# Tuning a nanobody against a DUF971 family protein

The target, a DUF971 family protein from Candidatus Kryptonia (possibly a single domain of it): MLCPTKIERVNDKLKFTWNDGYESVLSLKFLRDNCPCAVCSAERDESSLIKLPVSGQYEIKEINLVGNYGIQITWGDGHNTGIYDFEYLRNLKEE

The starting nanobody: EVQLVESGGGLVEAGGSLRLSCVASGLVFSILAMAWFRQVPGQEREFVSHINLIDDNTYYADSVKGRFTISRDNAKNAMYLQMNELKPDDTAVYYCAASPSWRERATTPEQYNFWGQGTQVTVSS

Backbone model:
Amino acid sequence: MLCPTKIERVNDKLKFTWNDGYESVLSLKFLRDNCPCAVCSAERDESSLIKLPVSGQYEIKEINLVGNYGIQITWGDGHNTGIYDFEYLRNLKEE
Amino acid sequence: EVQLVESGGGLVEAGGSLRLSCVASGLVFSILAMAWFRQVPGQEREFVSHINLIDDNTYYADSVKGRFTISRDNAKNAMYLQMNELKPDDTAVYYCAASPSWRERATTPEQYNFWGQGTQVTVSS
């Protein structure tokens, strides 16, 4: 089972080191724009929805390990309903 | 399960130095933050310092800032507290604490899930 062995914050990015030696780097903006919660997923699917910027939406306030399968991020605007499971995180690609 | 074991406490004269160690064992990826608290009998545990394991950001209580330095060795799953310019008021039992949660400032005991048994530090005048 792939899982991270280290999570590091570097400026506006998170770097994940995985137990197979792979490293991935994802920006906080990209992570927020790809929040896997039901509301965020539905909003991405709704092309007519206009989203206003929210203060702190790309800042992190808290990261919690969830069981042995993922992380929950609490964003600066209070959003915290997404659980980024490790399979999802591993497959996220920011060009 | 995470277990924390403190060491390095003892008796030291005022103005002296001590280095506390806390070694974590158990689940490898169960800790995102670690801290030191201290307690004098009859009082609540007082925050001393914390280190976030994601960004190595550190935070110190005002009473120890400039005198204490928190650090870690990820390869050994260890955290350290270098205590310089010790004062009699630093006398306490020092506890290592750890959390599966990262946050910018984690200064209350309720924010930590795992605790060591404590190591006594006594500073004589």

The site centres on two target strands, Thr5 to Arg9 and Lys61 to Leu65, with Pro4 and Ile60 in adjoining loops. Both chains are numbered sequentially, without an antibody scheme, and every swap is in the binder. All structures and outcomes here are computed, and none has been confirmed by experiment.

## The three CDRs along the target strands

Trial 1 combines Leu27→Trp and Trp102→Phe. Leu27, in CDR1, has no stable contact, while Trp102, in CDR3, lies across target Ile60 to Ile63 and shares a backbone hydrogen bond with Ile63. With these swaps, predicted binding holds steady, so the start remains the running best. Trp27 finds no partner. Phe102 loses only target Lys61, suggesting that a smaller ring can do most of the job.

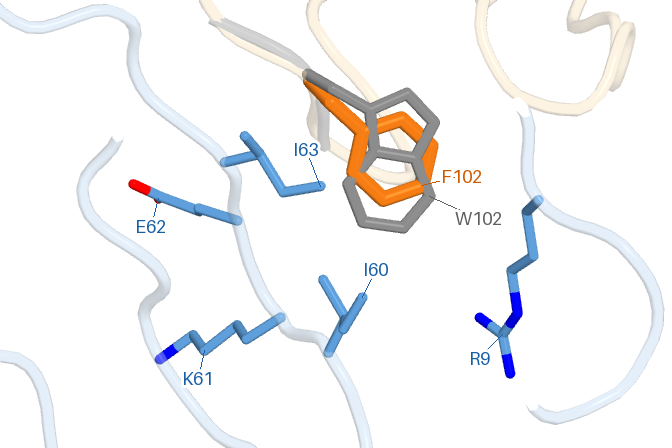
Trp102→Phe beside target Arg9 and Ile60 to Ile63, with the old side chain gray, the new one orange and target residues blue. In every panel, a dashed line is a polar contact in that particular model; the text goes by what most predictions agree on, which may be fewer bonds.

Trial 2 makes Leu53→Pro and Ile54→Leu in CDR2. Leu53 grazes target Ile7; Ile54 contacts target Ile7, Glu8, Arg9 and Ile63, pairing its backbone with Arg9. The variant is modelled as a weaker binder and cannot be placed reliably. Proline may distort the loop, or leucine may suit the strand-like pairing less than β-branched isoleucine.

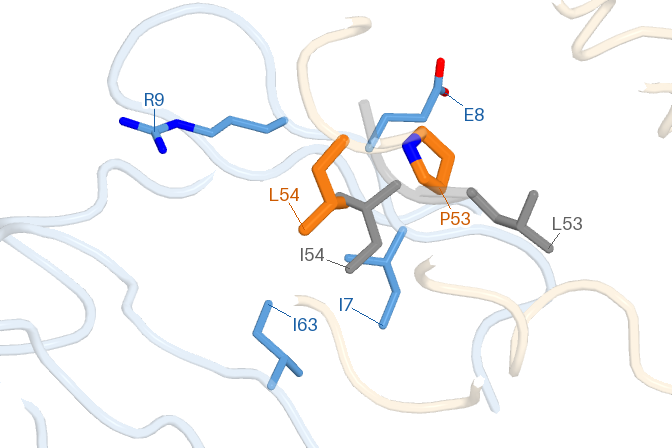
Ile54→Leu and Leu53→Pro near target Ile7, Glu8, Arg9 and Ile63.

Trial 3 tries Phe29→Tyr and Trp102→Leu. Phe29, in CDR1, rests against target Pro4, Thr5, Ile7 and Leu65, and Trp102 covers the second strand. Built into the running best, the pair greatly loosens predicted binding. The pose becomes uncertain, perhaps because a hydroxyl enters a greasy patch or because leucine lacks a ring's broad face.

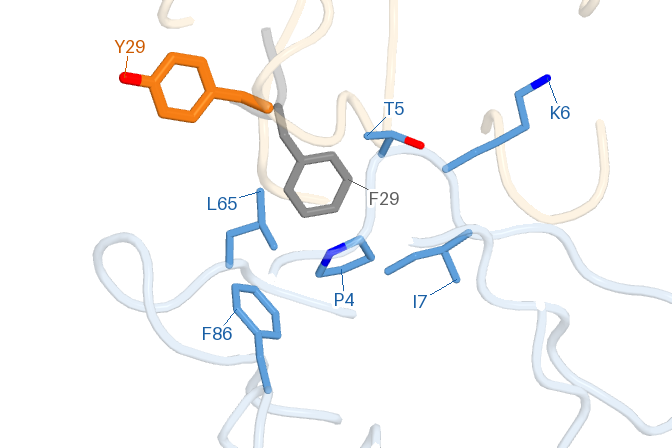
Phe29→Tyr among target Pro4, Thr5, Ile7 and Leu65.

Trial 4 brings Phe29→Leu, Pro100→Met and Ser101→Ala. Besides Phe29's patch, this involves Pro100's packing and backbone hydrogen bond with target Leu65, and Ser101's hydrogen bond to target Asn64. Modelled in complex, the variant seems no different as a binder. Leu29 reaches only Pro4 and Thr5, Met100 keeps just the backbone bond, and Ala101 leans on Asn64. Binder Ile54 also loses target Ile63. Apparently these lost contacts are dispensable or offset.

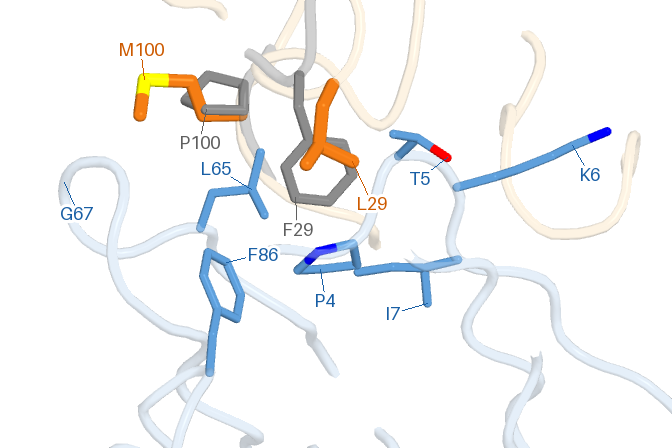
Phe29→Leu and Pro100→Met near target Pro4, Thr5, Ile7 and Leu65.

Trial 5 pairs Phe29→Trp, on the patch around target Ile7 and Leu65, with Arg103→His, where arginine forms a salt bridge with target Glu62. The computed verdict is reduced affinity, with no dependable pose. Tryptophan could be too bulky here, and the shorter, mostly neutral histidine is unlikely to keep the bridge.

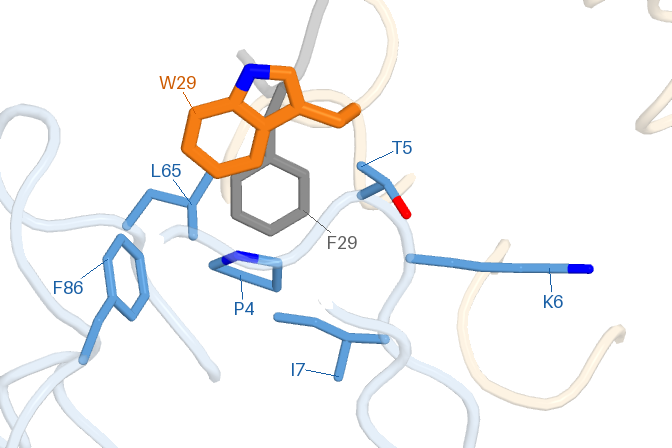
Phe29→Trp beside target Pro4, Thr5, Ile7 and Leu65.

Trial 6 makes Ser101→Ile and Trp102→Phe, replacing the hydrogen-bond partner of target Asn64 and the ring over Ile60 to Ile63. With both in place, the modelled binder appears to match the running best. Ile101 lies against target Glu62 and Asn64, and Phe102 again gives up only Lys61. The serine hydroxyl looks replaceable by nonpolar contact.

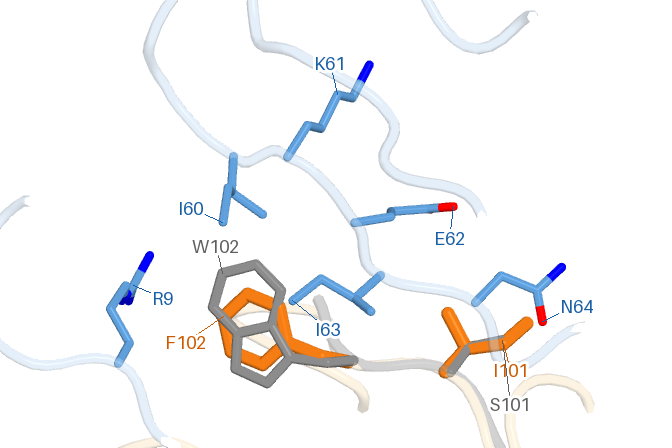
Trp102→Phe and Ser101→Ile along target Ile60 to Asn64.

## Around target Ile7, Arg9 and Asn64

Trial 7 combines Leu53→Lys, Ile54→Leu and Arg103→Gly. The old residues respectively brush target Ile7, pair with Arg9 and bridge to Glu62. With these swaps, predicted binding weakens sharply, and no convincing complex emerges. Disturbing both strands at once may be too much, and lysine adds positive charge near an already basic stretch.

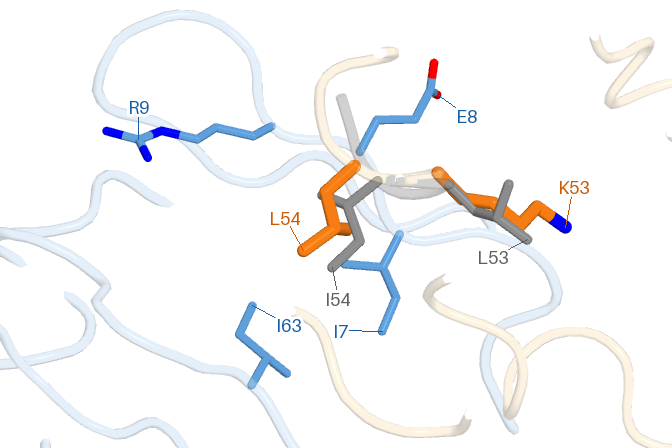
Ile54→Leu and Leu53→Lys near target Ile7, Glu8, Arg9 and Ile63.

Trial 8 tries Phe29→Tyr and Leu32→Arg in CDR1. Phe29 covers its mostly nonpolar patch, and Leu32 sits against target Ile63 and Leu65. The variant is predicted to be a severely compromised binder. Its placement is unresolved, but pushing a charge and a hydroxyl onto hydrophobic surface is a plausible cost.

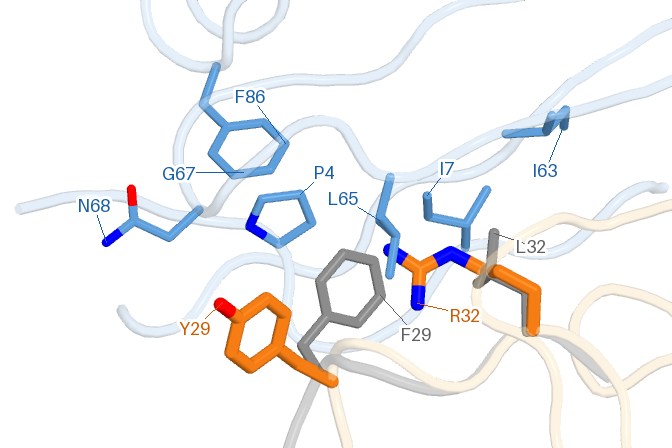
Phe29→Tyr and Leu32→Arg, laid onto the earlier design's pose, near target Pro4, Ile7, Ile63 and Leu65.

Trial 9 makes Leu53→Ile, at a glancing contact with target Ile7, and Ser101→Asn, at the hydrogen bond to target Asn64. Together they loosen predicted binding and leave the pose in doubt. Both swaps look mild, and the contacts do not explain the loss.

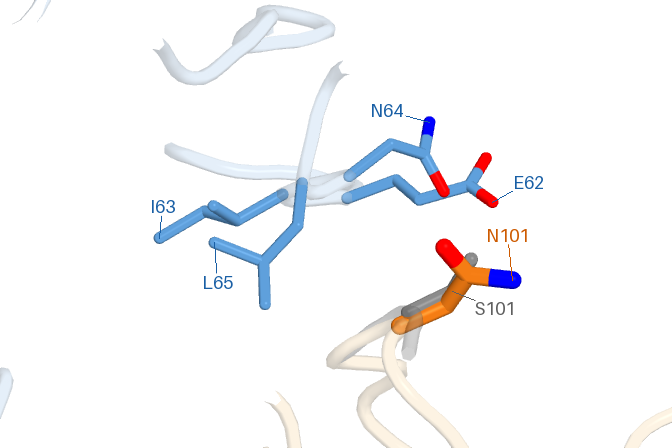
Ser101→Asn beside target Glu62 to Leu65.

Trial 10 introduces Ser101→Asp and Glu104→Lys in CDR3. Ser101 bonds to target Asn64, and Glu104 only skims target Lys61. In the model, this variant is a much weaker binder, without a trustworthy pose. Repulsion could explain it, since aspartate would sit near target Glu62 and lysine near Lys61.

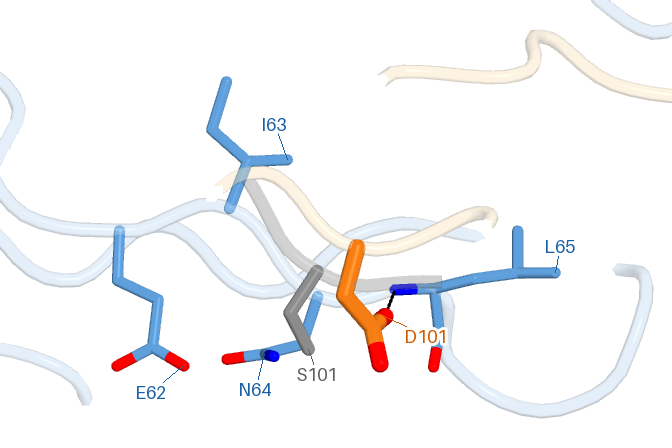
Ser101→Asp beside target Glu62 to Leu65.

Trial 11 brings Leu32→Phe, Ile54→Val and Asp55→Thr. Leu32 meets target Ile63 and Leu65, Ile54 spans both strands, and Asp55 lightly touches target Arg9. The predicted effect is a large drop in affinity, with no settled binding mode. Phenylalanine may crowd the interface, valine may underfill it, and threonine removes a negative charge beside Arg9.

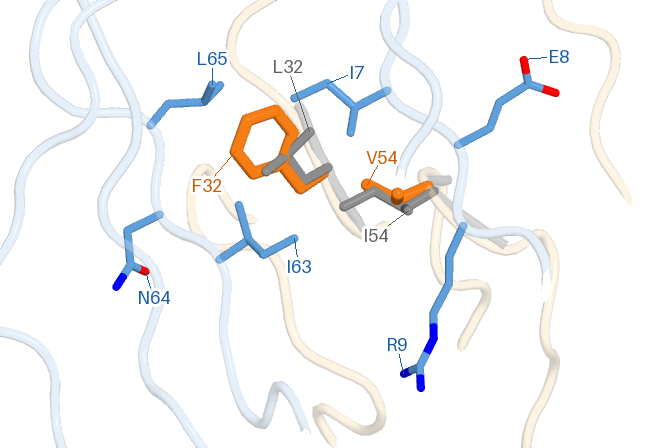
Ile54→Val and Leu32→Phe, laid onto the earlier design's pose, near target Ile7 to Arg9 and Ile63 to Leu65.

Trial 12 pairs Phe29→Leu with Ser101→Gly, altering the contacts with target Pro4, Thr5, Ile7 and Leu65 and the bond to Asn64. With these in place, the modelled binder underperforms the running best and docks unreliably. Leu29 is tolerated in trial 4, so suspicion falls on glycine's flexibility, though the accompanying swaps differ.

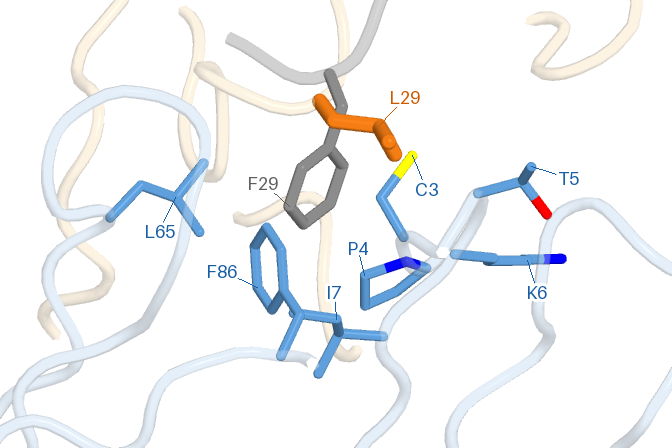
Phe29→Leu among target Pro4, Thr5, Ile7 and Leu65.

Trial 13 makes Pro100→Leu, Trp102→Leu and Arg103→Ser, whose old side chains line the target from Ile60 to Leu65. With these swaps, predicted binding weakens greatly, and the pose is unclear. CDR3 loses a rigid proline, an aromatic ring and a salt bridge together, so no single cause can be assigned.

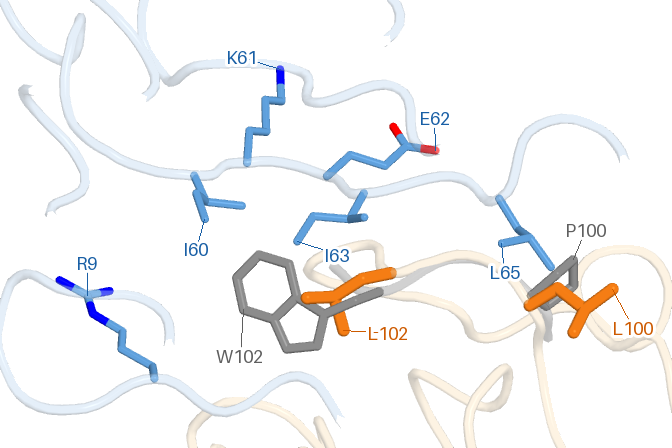
Trp102→Leu and Pro100→Leu near target Ile60 to Ile63 and Leu65.

## CDR1 and the CDR3 ring

Trial 14 combines Leu27→Trp, Ser30→Leu and Trp102→Phe. Leu27 has no lasting contact, Ser30 just brushes target Leu65, and Trp102 covers target Ile60 to Ile63. The variant is predicted to be a greatly improved binder and becomes the running best, carrying all three swaps forward.

Leu30 now lies against target Thr5, Lys6 and Ile7, Trp27 hydrogen-bonds to Thr5's backbone, and Phe102 retains the old ring's contacts. Binder Leu32 trades target Leu65 for Ile7, Phe29 leaves Thr5, and Pro100 loses its backbone bond to Leu65. Trial 1 differs only in lacking Leu30, so that swap makes the difference in this background, probably by burying nonpolar surface and reseating CDR1.

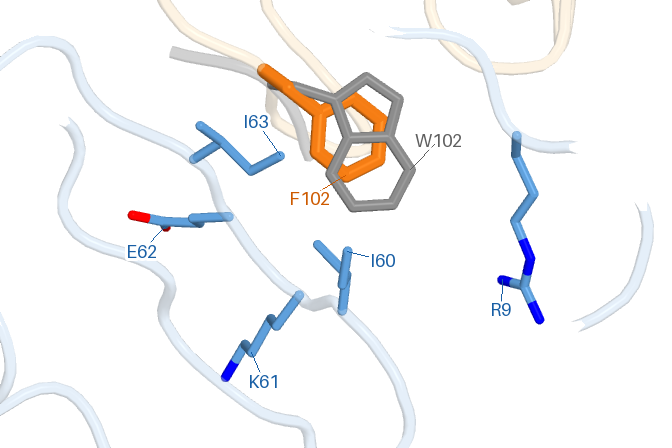
Trp102→Phe beside target Arg9 and Ile60 to Ile63.

Trial 15 tries Trp27→Leu, Asn57→Thr and Phe102→Trp. Trp27 bonds to target Thr5, Asn57 in CDR2 has no regular partner, and Phe102 covers target Ile60 to Ile63. Engineered into the running best, these swaps loosen predicted binding. Leu27 and Thr57 make no stable contact, and Trp102 keeps the backbone bond to Ile63 but loses the packing against it. Leu30 seems to benefit from at least one of its companions, although Thr57 clouds the comparison.

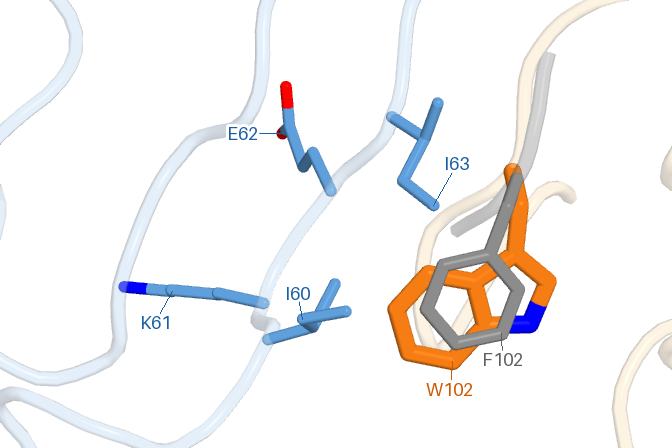
Phe102→Trp against target Ile60 to Ile63.

Trial 16 makes Ile31→Leu, Pro100→Ile and Phe102→Tyr. Ile31 has no consistent contact, Pro100 rests on target Leu65, and Phe102 lies over Ile60 to Ile63. Modelled in complex, the variant seems a weaker binder. Leu31 finds no partner, Tyr102 keeps the ring's contacts, and Ile100 holds Leu65 with an added backbone bond. Binder Phe29 gains target Leu65, while framework Asn74 loses target Lys6. These contacts do not clearly explain the drop.

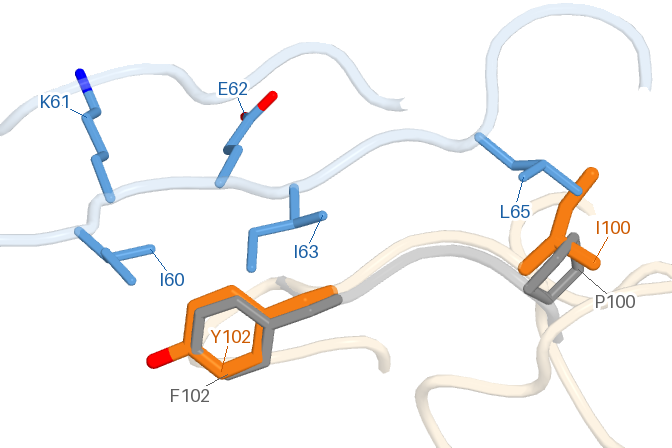
Phe102→Tyr and Pro100→Ile near target Ile60 to Ile63 and Leu65.

## The loops facing target Thr5 and Lys6

Trial 17 introduces Val28→Thr and Phe29→Asp, neither of which replaces a steady contact in the running best. The computed verdict is enhanced affinity, and both swaps carry forward. Thr28 grazes target Cys3 and Thr5, and Asp29 grazes Pro4 and Thr5. Binder Trp27 now rests on Thr5 and Lys6, Leu30 trades Lys6 for Pro4, Ile54 loses Glu8, and Asn74 loses Lys6. With Phe29 already displaced, polar residues probably suit this rim and let Trp27 settle closer.

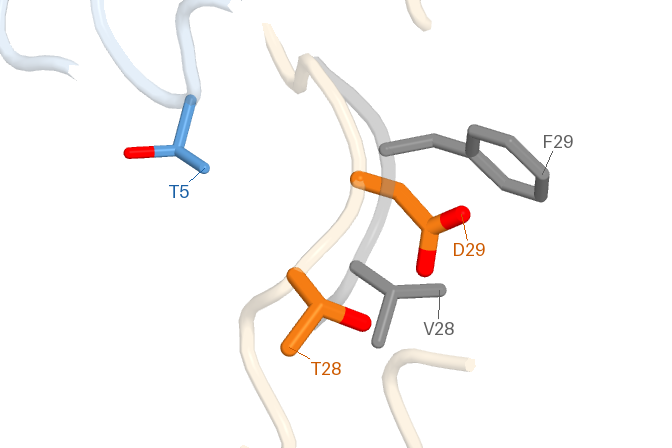
Phe29→Asp and Val28→Thr beside target Thr5.

Trial 18 pairs Leu53→Trp with Ala106→Leu. Leu53 only skims target Ile7 and Glu8, and Ala106 in CDR3 has no stable contact. With both in place, the binder is predicted to outbind the running best, and it takes over. Trp53 lies against target Lys6, binder Ile54 gains target Ile7, and Asn74's backbone hydrogen-bonds to Lys6. A broad ring suits lysine's long side chain, making Trp53 the likelier contributor, though Leu106, still away from the target, could help indirectly.

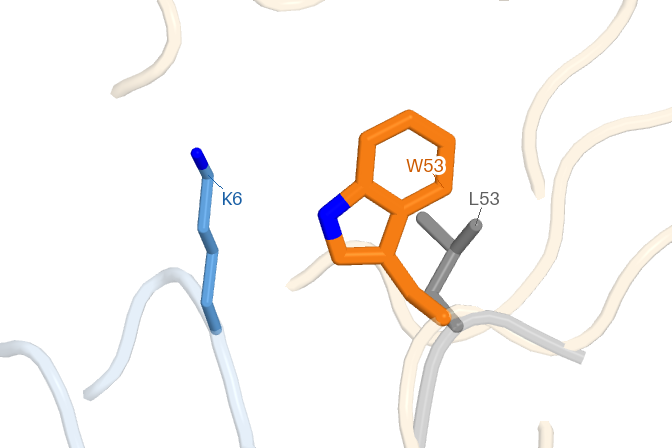
Leu53→Trp beside target Lys6.

## What this target wants from a binder

The best design overall comes from trial 18. It is predicted to bind far better than the start, through a confidently modelled interface.

Its sequence: EVQLVESGGGLVEAGGSLRLSCVASGWTDLILAMAWFRQVPGQEREFVSHINWIDDNTYYADSVKGRFTISRDNAKNAMYLQMNELKPDDTAVYYCAASPSFRERLTTPEQYNFWGQGTQVTVSS

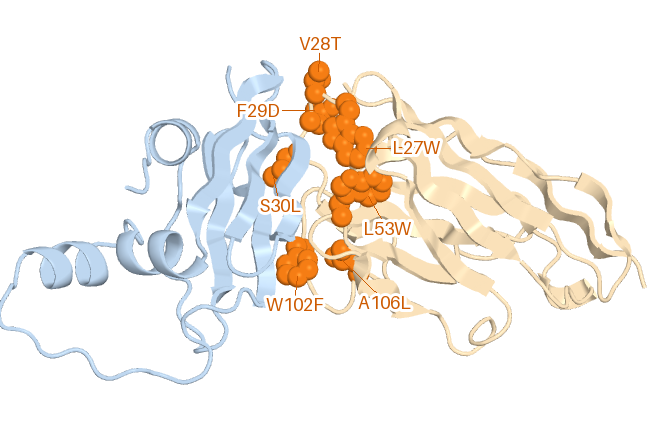
The whole final complex, with the target pale blue, the binder pale orange and side chains that differ from the start as orange spheres.

Along the target's first strand, the predictions favor hydrophobic coverage backed by hydrogen bonds. Binder Leu30, the best-supported single gain, covers target Pro4, Thr5 and Ile7, while Leu32 spans Ile7 and Ile63. Trp27 and Trp53 both contact target Lys6, which also bonds to framework Asn74 and Asn77. Binder Ile31 and Ile54 pair their backbones with target Thr5 and Arg9. With Leu30 present, binder positions 28 and 29 can be polar.

Along the second strand, they favor an aromatic ring at binder position 102, with Phe in the best design, covering target Ile60 to Ile63. Pro100 rests on target Leu65, and Arg103 contacts Glu62 and bonds to Asn64. Ser101 also bonds to Asn64, though Ala and Ile are tolerated.

The predictions argue against Leu at 102, Arg or Phe at 32, replacing Ile54 or Arg103, and Gly, Asn or Asp at 101. Each appears only alongside other swaps, so treat these as cautions. More generally, they favor keeping charge off the target's nonpolar patch and avoiding like charges near its Lys61 and Glu62.